Q: The target is dodecin: MAKVLKVIEVLAESSDSYEDAIRNAVESTSKSVRHVRSAYINEQSVTVKDGKVDKFRVNVKITFEVDV

The starting antibody Fv is: VH: EVQLQQSGAELVKPGASVKLSCKASGYTSTFNILYWVKQRPGQGPEWIGEIYLNFGFSKFNEKFKSKATLTVDKSSSTAYIQLSSLTSEDSAVYYCSSNYHSDDDYADGAYWGQGTTLTVSS VL: DVVMTQTPKFLLVSAGDRVTITCKASQSVKIWLAWYQQKPGQSPKLLIYYASNRFTGVPDRFTGSGYGTDFTFTISAVQAEDLAVYFCQQDRSLPLTFGGGTKLEIK

Folding the sequences together gives this model.
Amino acid sequence: MAKVLKVIEVLAESSDSYEDAIRNAVESTSKSVRHVRSAYINEQSVTVKDGKVDKFRVNVKITFEVDV
Amino acid sequence: EVQLQQSGAELVKPGASVKLSCKASGYTSTFNILYWVKQRPGQGPEWIGEIYLNFGFSKFNEKFKSKATLTVDKSSSTAYIQLSSLTSEDSAVYYCSSNYHSDDDYADGAYWGQGTTLTVSS
Amino acid sequence: DVVMTQTPKFLLVSAGDRVTITCKASQSVKIWLAWYQQKPGQSPKLLIYYASNRFTGVPDRFTGSGYGTDFTFTISAVQAEDLAVYFCQQDRSLPLTFGGGTKLEIK
């Protein structure tokens, strides 16, 4: 039986940390799909406001098994 | 190979709370989920909920949402279940269980702890 | 909640007999069906996942089949050490749900 995986790219952010942004991405995805299997951090960046770090941003590729 | 070591048997009074632990070792993946299961004698298991070990968020069976709290200590790879407002209906064996995860295969429920017996008695 | 109805509840057989246990889901769980063995005084042990895949180390006499709502678990030639309770469990929809179990005894 052939296993089919789907990869989606999710942009997420947090005012607290990159780790929290990654958790937000995974948790939100897991609400709509079952059997999430991995998360690959593609990019990290920040926004800046008034000379200070404002938001931690992540681009995450999330892999899950297709519901078959 | 994943090994799950659970805390020892508990005897508690009604109305109290208890915190049970499940220490995990031997994971080869960083995307691991730990499940909690309740089993009363002569009955099938009941899924309480699950916690994503690396992320700390949980999902619950609605039946247990107000009864159970799931937490993880990432530094020690130890998951916890806290059961509140205990009654005799909470007397059961509680198991933790976890997934097998490799490049080619995924098998949820592949590994089980030895179980913790909780007895709630006056 | 997906209700898993498991039959029979009890089997008494002789060594070498073929055993068949069925699970019926109240709604489709597609392929997301597992079978567990629980020997007396022990925790559950995964035998079958994805309805038909044997987990590592599980003997060939244990097989599973089915898709959707109707699933079958078979022991082709029962051995004395197979004395246990067997459960199906669906993992498609939350909450995850188990069948009520089948107690297998060997005379």
């Amino acid at each position: 039986m052939a296993k089919v995986l789907k990869v989606i790219e999710v942009l997420a952010e947090s005012s607290d940390s990159y780790e929290d942004a990654i958790r937000n991405a995974v948790e939100s995805t897991s609400k709509s799909v079952r059997h999430v299997r991995s998360a690959y951090i593609n990019e990290q960046s920040v926004t800046v406001k008034d000379g200070k770090v404002d938001k931690f941003r992540v681009n995450v590729k999330i892999t899950f098994e297709v519901d078959v | 190979e994943v090994q799950l070591q659970q805390s020892g048997a508990e005897l508690v009074k009604p109305g109290a709370s208890v915190k049970l632990s499940c220490k995990a070792s031997g994971y080869t993946s960083t995307f691991n989920i730990l499940y909690w299961v309740k089993q009363r004698p002569g009955q099938g298991p009941e899924w309480i909920g699950e916690i994503y070990l690396n992320f700390g968020f949980s999902k619950f069976n609605e039946k247990f949402k107000s009864k159970a709290t799931l937490t993880v200590d990432k530094s020690s790879s130890t998951a916890y279940i806290q059961l509140s407002s205990l009654t005799s209906e909470d007397s059961a064996v509680y198991y933790c269980s976890s997934n097998y995860h490799s490049d080619d295969d995924y098998a949820d429920g592949a590994y089980w702890g030895q179980g913790t017996t909780l007895t709630v008695s006056s | 909640d997906v209700v898993m109805t498991q039959t029979p509840k009890f089997l008494l057989v002789s060594a070498g007999d073929r055993v068949t246990i069925t699970c019926k889901a109240s709604q489709s769980v597609k392929i997301w069906l597992a079978w567990y063995q629980q020997k007396p005084g022990q925790s559950p042990k995964l035998l079958i996942y994805y309805a038909s895949n044997r987990f590592t180390g599980v003997p060939d006499r244990f097989t599973g089949s089915g898709y959707g709502t109707d699933f079958t678990f078979t022991i082709s030639a029962v051995q004395a050490e197979d004395l246990a309770v067997y459960f199906c469990q669906q993992d498609r929809s939350l909450p995850l749900t188990f069948g009520g179990g089948t107690k297998l005894e060997i005379k």

Where do they meet?

A: The heavy chain (HC) covers the target's helix around V26 and strand around R37, while the light chain (LC) holds E65 and the tail at D67 and V68. Acidic binder residues pair with K3, R34 and R37. All structures and outcomes here are computed predictions, not measurements. Numbering is sequential along each chain, and residues without HC or LC are the target's.

Q: What does the first round, HC D108Q/LC D91Q, do?

A: It scores far below the starting baseline. HC D108 forms a salt bridge with R37, and LC D91 with R34. Glutamine can hydrogen-bond but lacks charge, which may explain why the variant has no reliable pose.

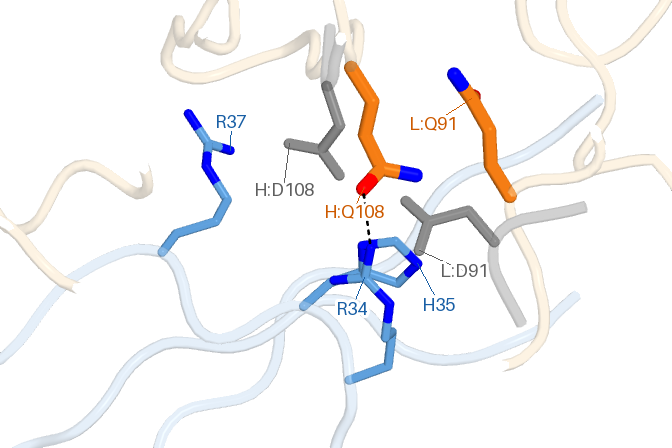
LC D91Q/HC D108Q beside R34, H35 and R37, with old side chains gray, new ones orange and target residues blue. Each close-up shows one of several predicted models, with close polar atoms joined by dashes; the description keeps to bonds found in a majority of the models.

Q: And HC F31V/HC D104N?

A: This scores above the baseline and replaces it. The smaller valine gives up V26 but stays against V36, R37 and S38. HC S29 and HC T30 gain hydrogen bonds to the backbone of R37 and A39, perhaps because their loop can settle closer. HC N104 loses the backbone hydrogen bond to K3, and HC H101 and LC D91 also shed hydrogen bonds. Neither edit can be credited alone.

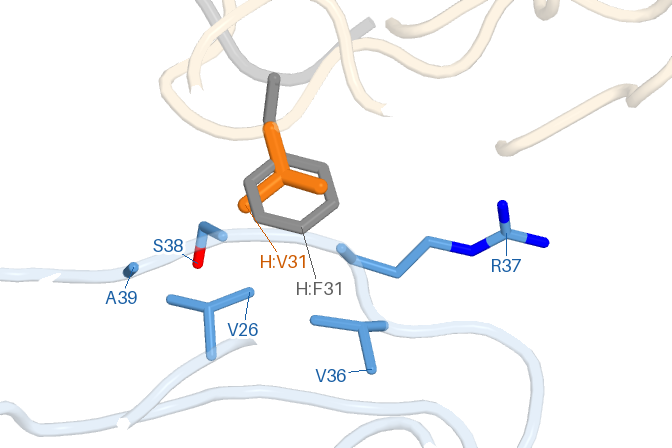
HC F31V beside V26 and V36 through A39.

Q: How does HC F57Y/LC R92Y fare?

A: It is predicted to impair binding severely. Tyrosine adds a hydroxyl where HC F57 lies against the helix, and removes the charge pairing LC R92 with D67. With no dependable pose, either could be responsible.

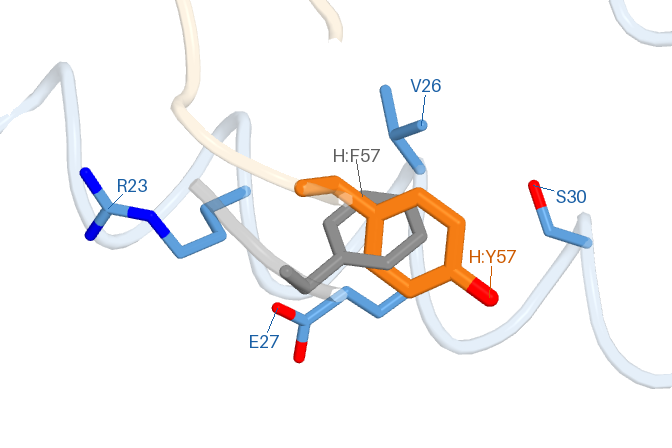
HC F57Y beside R23, V26, E27 and S30.

Q: What about HC D108W/LC Y50W?

A: The prediction is a strongly destabilized complex, its geometry uncertain. Tryptophan cannot replace the salt bridge from HC D108 to R37, and may be too bulky where LC Y50 touches K3 and hydrogen-bonds to E65.

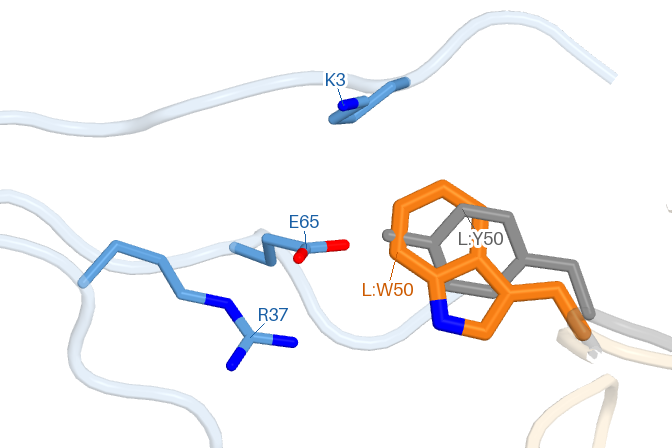
LC Y50W laid onto the earlier pose, near K3, R37 and E65.

Q: And HC F55L/LC D91Y?

A: That pair scores far below the baseline and cannot be placed reliably. Leucine removes a flat ring resting on I22, R23 and V26, while tyrosine puts a large neutral group where LC D91 pairs with R34.

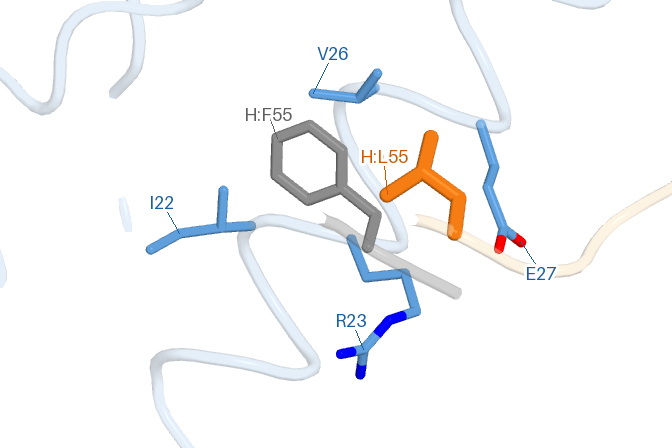
HC F55L beside I22, R23, V26 and E27.

Q: What happens with HC N104D/HC Y106F?

A: Binding is predicted to improve, and both edits enter the baseline. The restored aspartate regains its backbone hydrogen bond to K3. HC Y106 rests only on R37, whereas phenylalanine also reaches K3 and L5. Without the hydroxyl, the ring may better suit leucine and the hydrocarbon stems of those basic residues, though the edits' shares are unknown. HC H101 also settles against R37, and LC Y50 against E65.

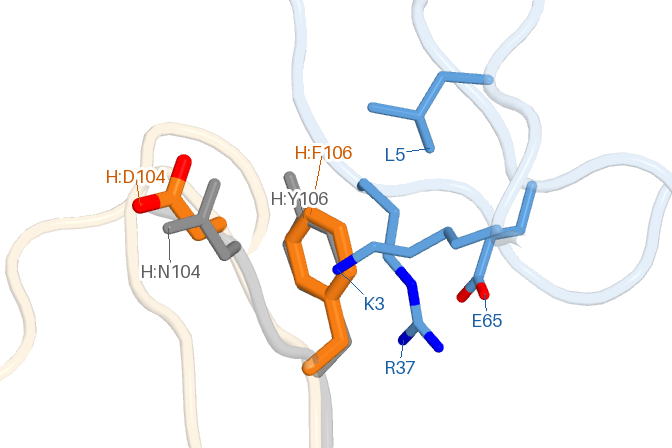
HC Y106F/HC N104D beside K3, L5, R37 and E65.

Q: What does HC S102D/LC K30S do?

A: It scores far below the new baseline. LC K30 lies along D67 and V68, holding D67 with a salt bridge and a hydrogen bond to its backbone; serine only grazes D67. LC I31 loses V68 too. HC position 102 makes no steady contact either way, so the loosened tail seems the likelier cause.

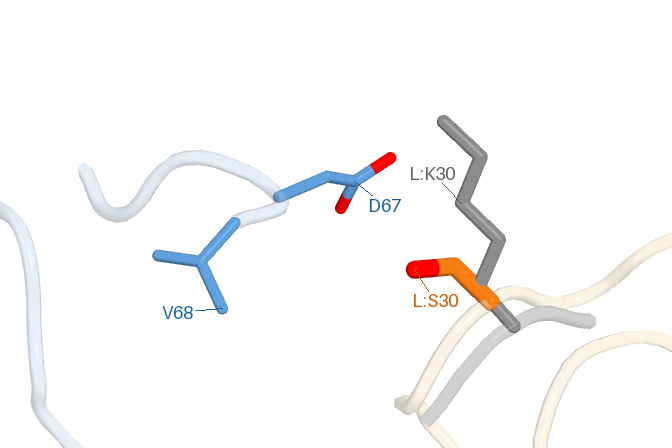
LC K30S beside D67 and V68.

Q: And HC I33Y/LC I31M?

A: Predicted binding is greatly impaired. Methionine keeps V68 and adds M1 and D67, while tyrosine, like the isoleucine before it, only brushes the target. However, LC K30 loses V68 and its bond to the D67 backbone, and HC H101 leaves R37. The longer side chains may displace useful neighbors.

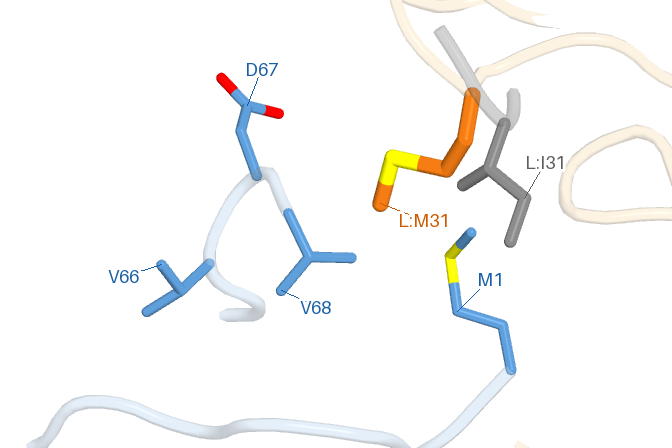
LC I31M beside M1, V66, D67 and V68.

Q: How about HC F57W/LC L96P?

A: This round is predicted to destabilize the complex badly, leaving no trustworthy pose. HC F57 fits against V26, E27 and S30, where tryptophan may be too large. LC L96 hardly reaches R34, but proline could distort its loop.

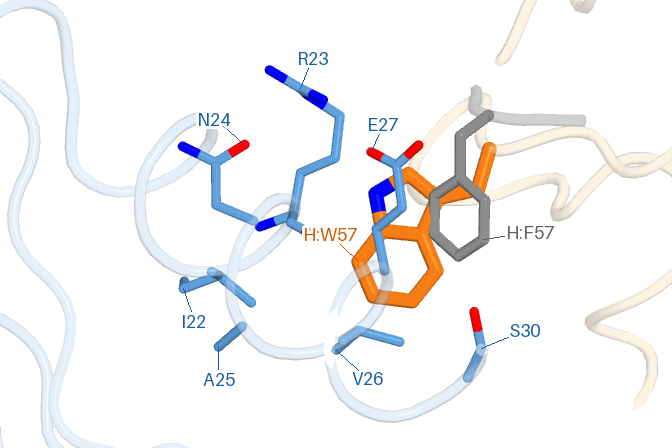
HC F57W laid onto the earlier pose, near V26, E27 and S30.

Q: What comes of HC V31F/LC R92K?

A: It lands far below the baseline. Phenylalanine recovers V26, but the hydrogen bonds from HC S29 and HC T30 disappear, supporting the idea that valine lets this loop approach the strand. Lysine, although still positive, loses arginine's salt bridge to D67, so both edits may contribute.

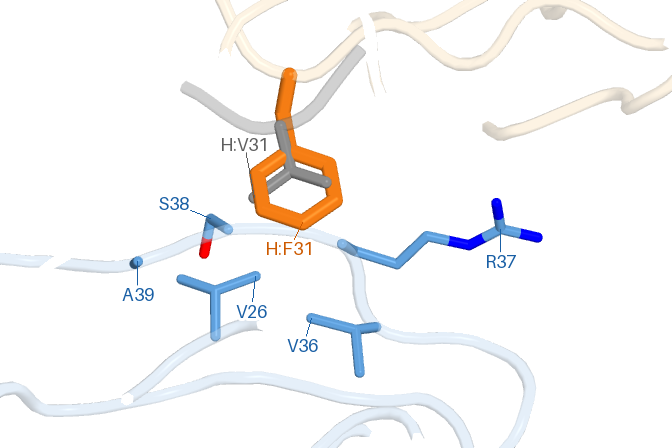
HC V31F beside V26 and V36 through A39.

Q: And HC T30I/HC F106Q?

A: Together they are predicted to impair binding sharply. Isoleucine touches A39 but lacks threonine's hydroxyl for bonding to its backbone. Polar glutamine merely skims K3, R37 and E65, whereas the ring nestles among K3, L5 and R37.

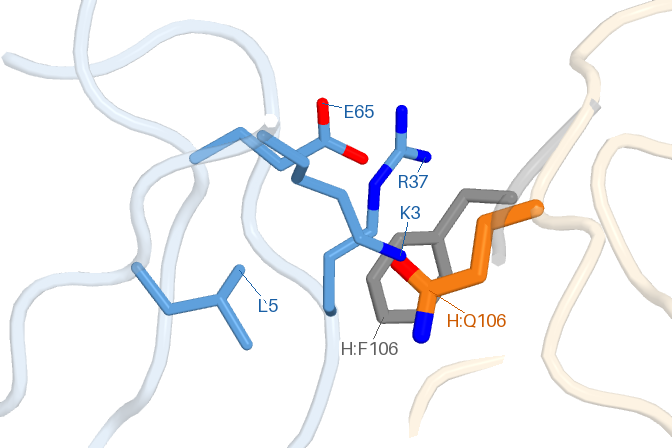
HC F106Q beside K3, L5, R37 and E65.

Q: What about HC F57I/LC W32N?

A: The variant scores far below the baseline, with its placement unresolved. Both edits remove broad aromatic surfaces: HC F57 covers the helix, and LC W32 spans H35, E65 and D67 while hydrogen-bonding to D67. Smaller residues probably cannot fill those spaces.

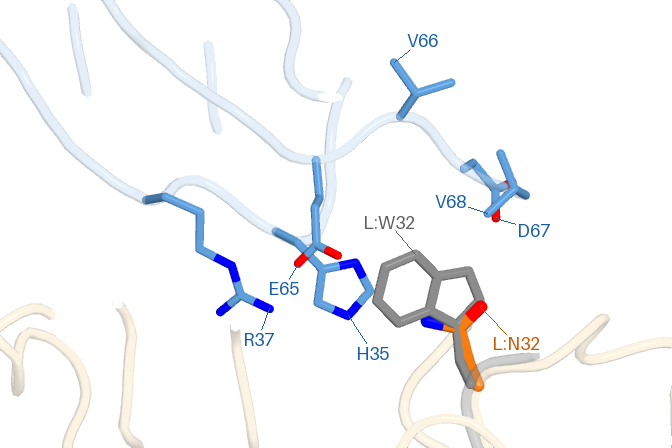
LC W32N laid onto the earlier pose, near H35, E65 and D67.

Q: How does HC S29K/HC Y35V do?

A: Severe destabilization is predicted. HC S29 bonds to the R37 backbone, where lysine could bring crowding and charge repulsion. HC Y35 scarcely touches R34, so contacts say little about its role, and no clear pose emerges.

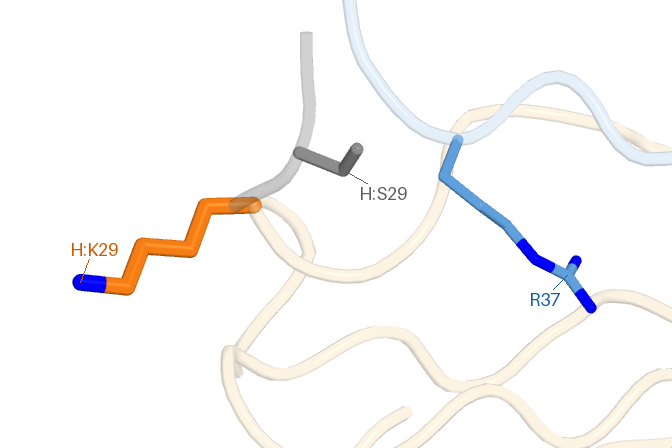
HC S29K laid onto the earlier pose, near R37.

Q: And HC F106A/HC D108S?

A: It falls far below the baseline, without a credible pose. Alanine removes the ring against K3, L5 and R37, and serine removes the charge facing R37, plausibly leaving that arginine poorly held.

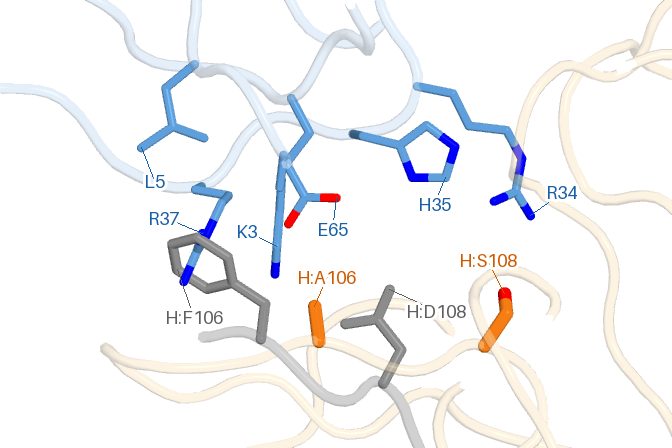
HC F106A/HC D108S near K3, L5, R37 and E65.

Q: What does HC V31F/HC F106I give?

A: Heavily impaired predicted binding, and an uncertain pose. Phenylalanine may again crowd the strand at V36 through S38, while branched isoleucine may not reproduce a flat ring's fit against K3, L5 and R37.

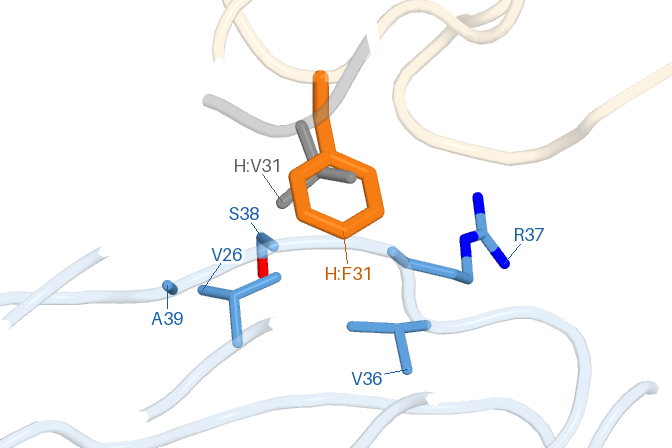
HC V31F near V26, V36, R37, S38 and A39.

Q: Which design comes out best?

A: The baseline from round six, which scores far above the start and has a confidently predicted interface. Its net edits are HC F31V/HC Y106F: VH: EVQLQQSGAELVKPGASVKLSCKASGYTSTVNILYWVKQRPGQGPEWIGEIYLNFGFSKFNEKFKSKATLTVDKSSSTAYIQLSSLTSEDSAVYYCSSNYHSDDDFADGAYWGQGTTLTVSS VL: DVVMTQTPKFLLVSAGDRVTITCKASQSVKIWLAWYQQKPGQSPKLLIYYASNRFTGVPDRFTGSGYGTDFTFTISAVQAEDLAVYFCQQDRSLPLTFGGGTKLEIK

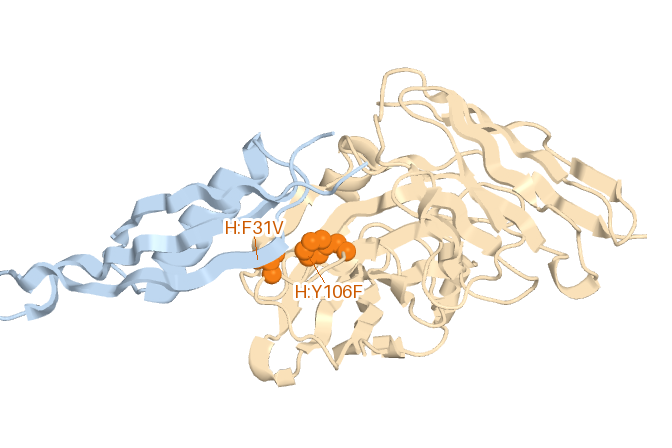
The final complex, with dodecin pale blue, the binder pale orange and side chains that differ from the start as orange spheres.

Q: What does this target want from a binder?

A: The predictions favor compact residues along the strand: HC V31 for packing, with HC S29 and HC T30 bonding to the target backbone. They favor aromatic rings at HC F55 and HC F57 on the helix, HC F106 near L5, and LC W32 and LC Y50 around E65. Charges are complementary, with HC E50, HC D105 and HC D108 facing R34, K3 and R37, and LC K30 and LC R92 facing D67. LC D91 holds H35 through a backbone hydrogen bond.

Because the edits come in pairs, individual roles remain inferences. Still, the predictions argue against breaking those salt bridges, shrinking or enlarging those rings, or adding bulk beside the strand.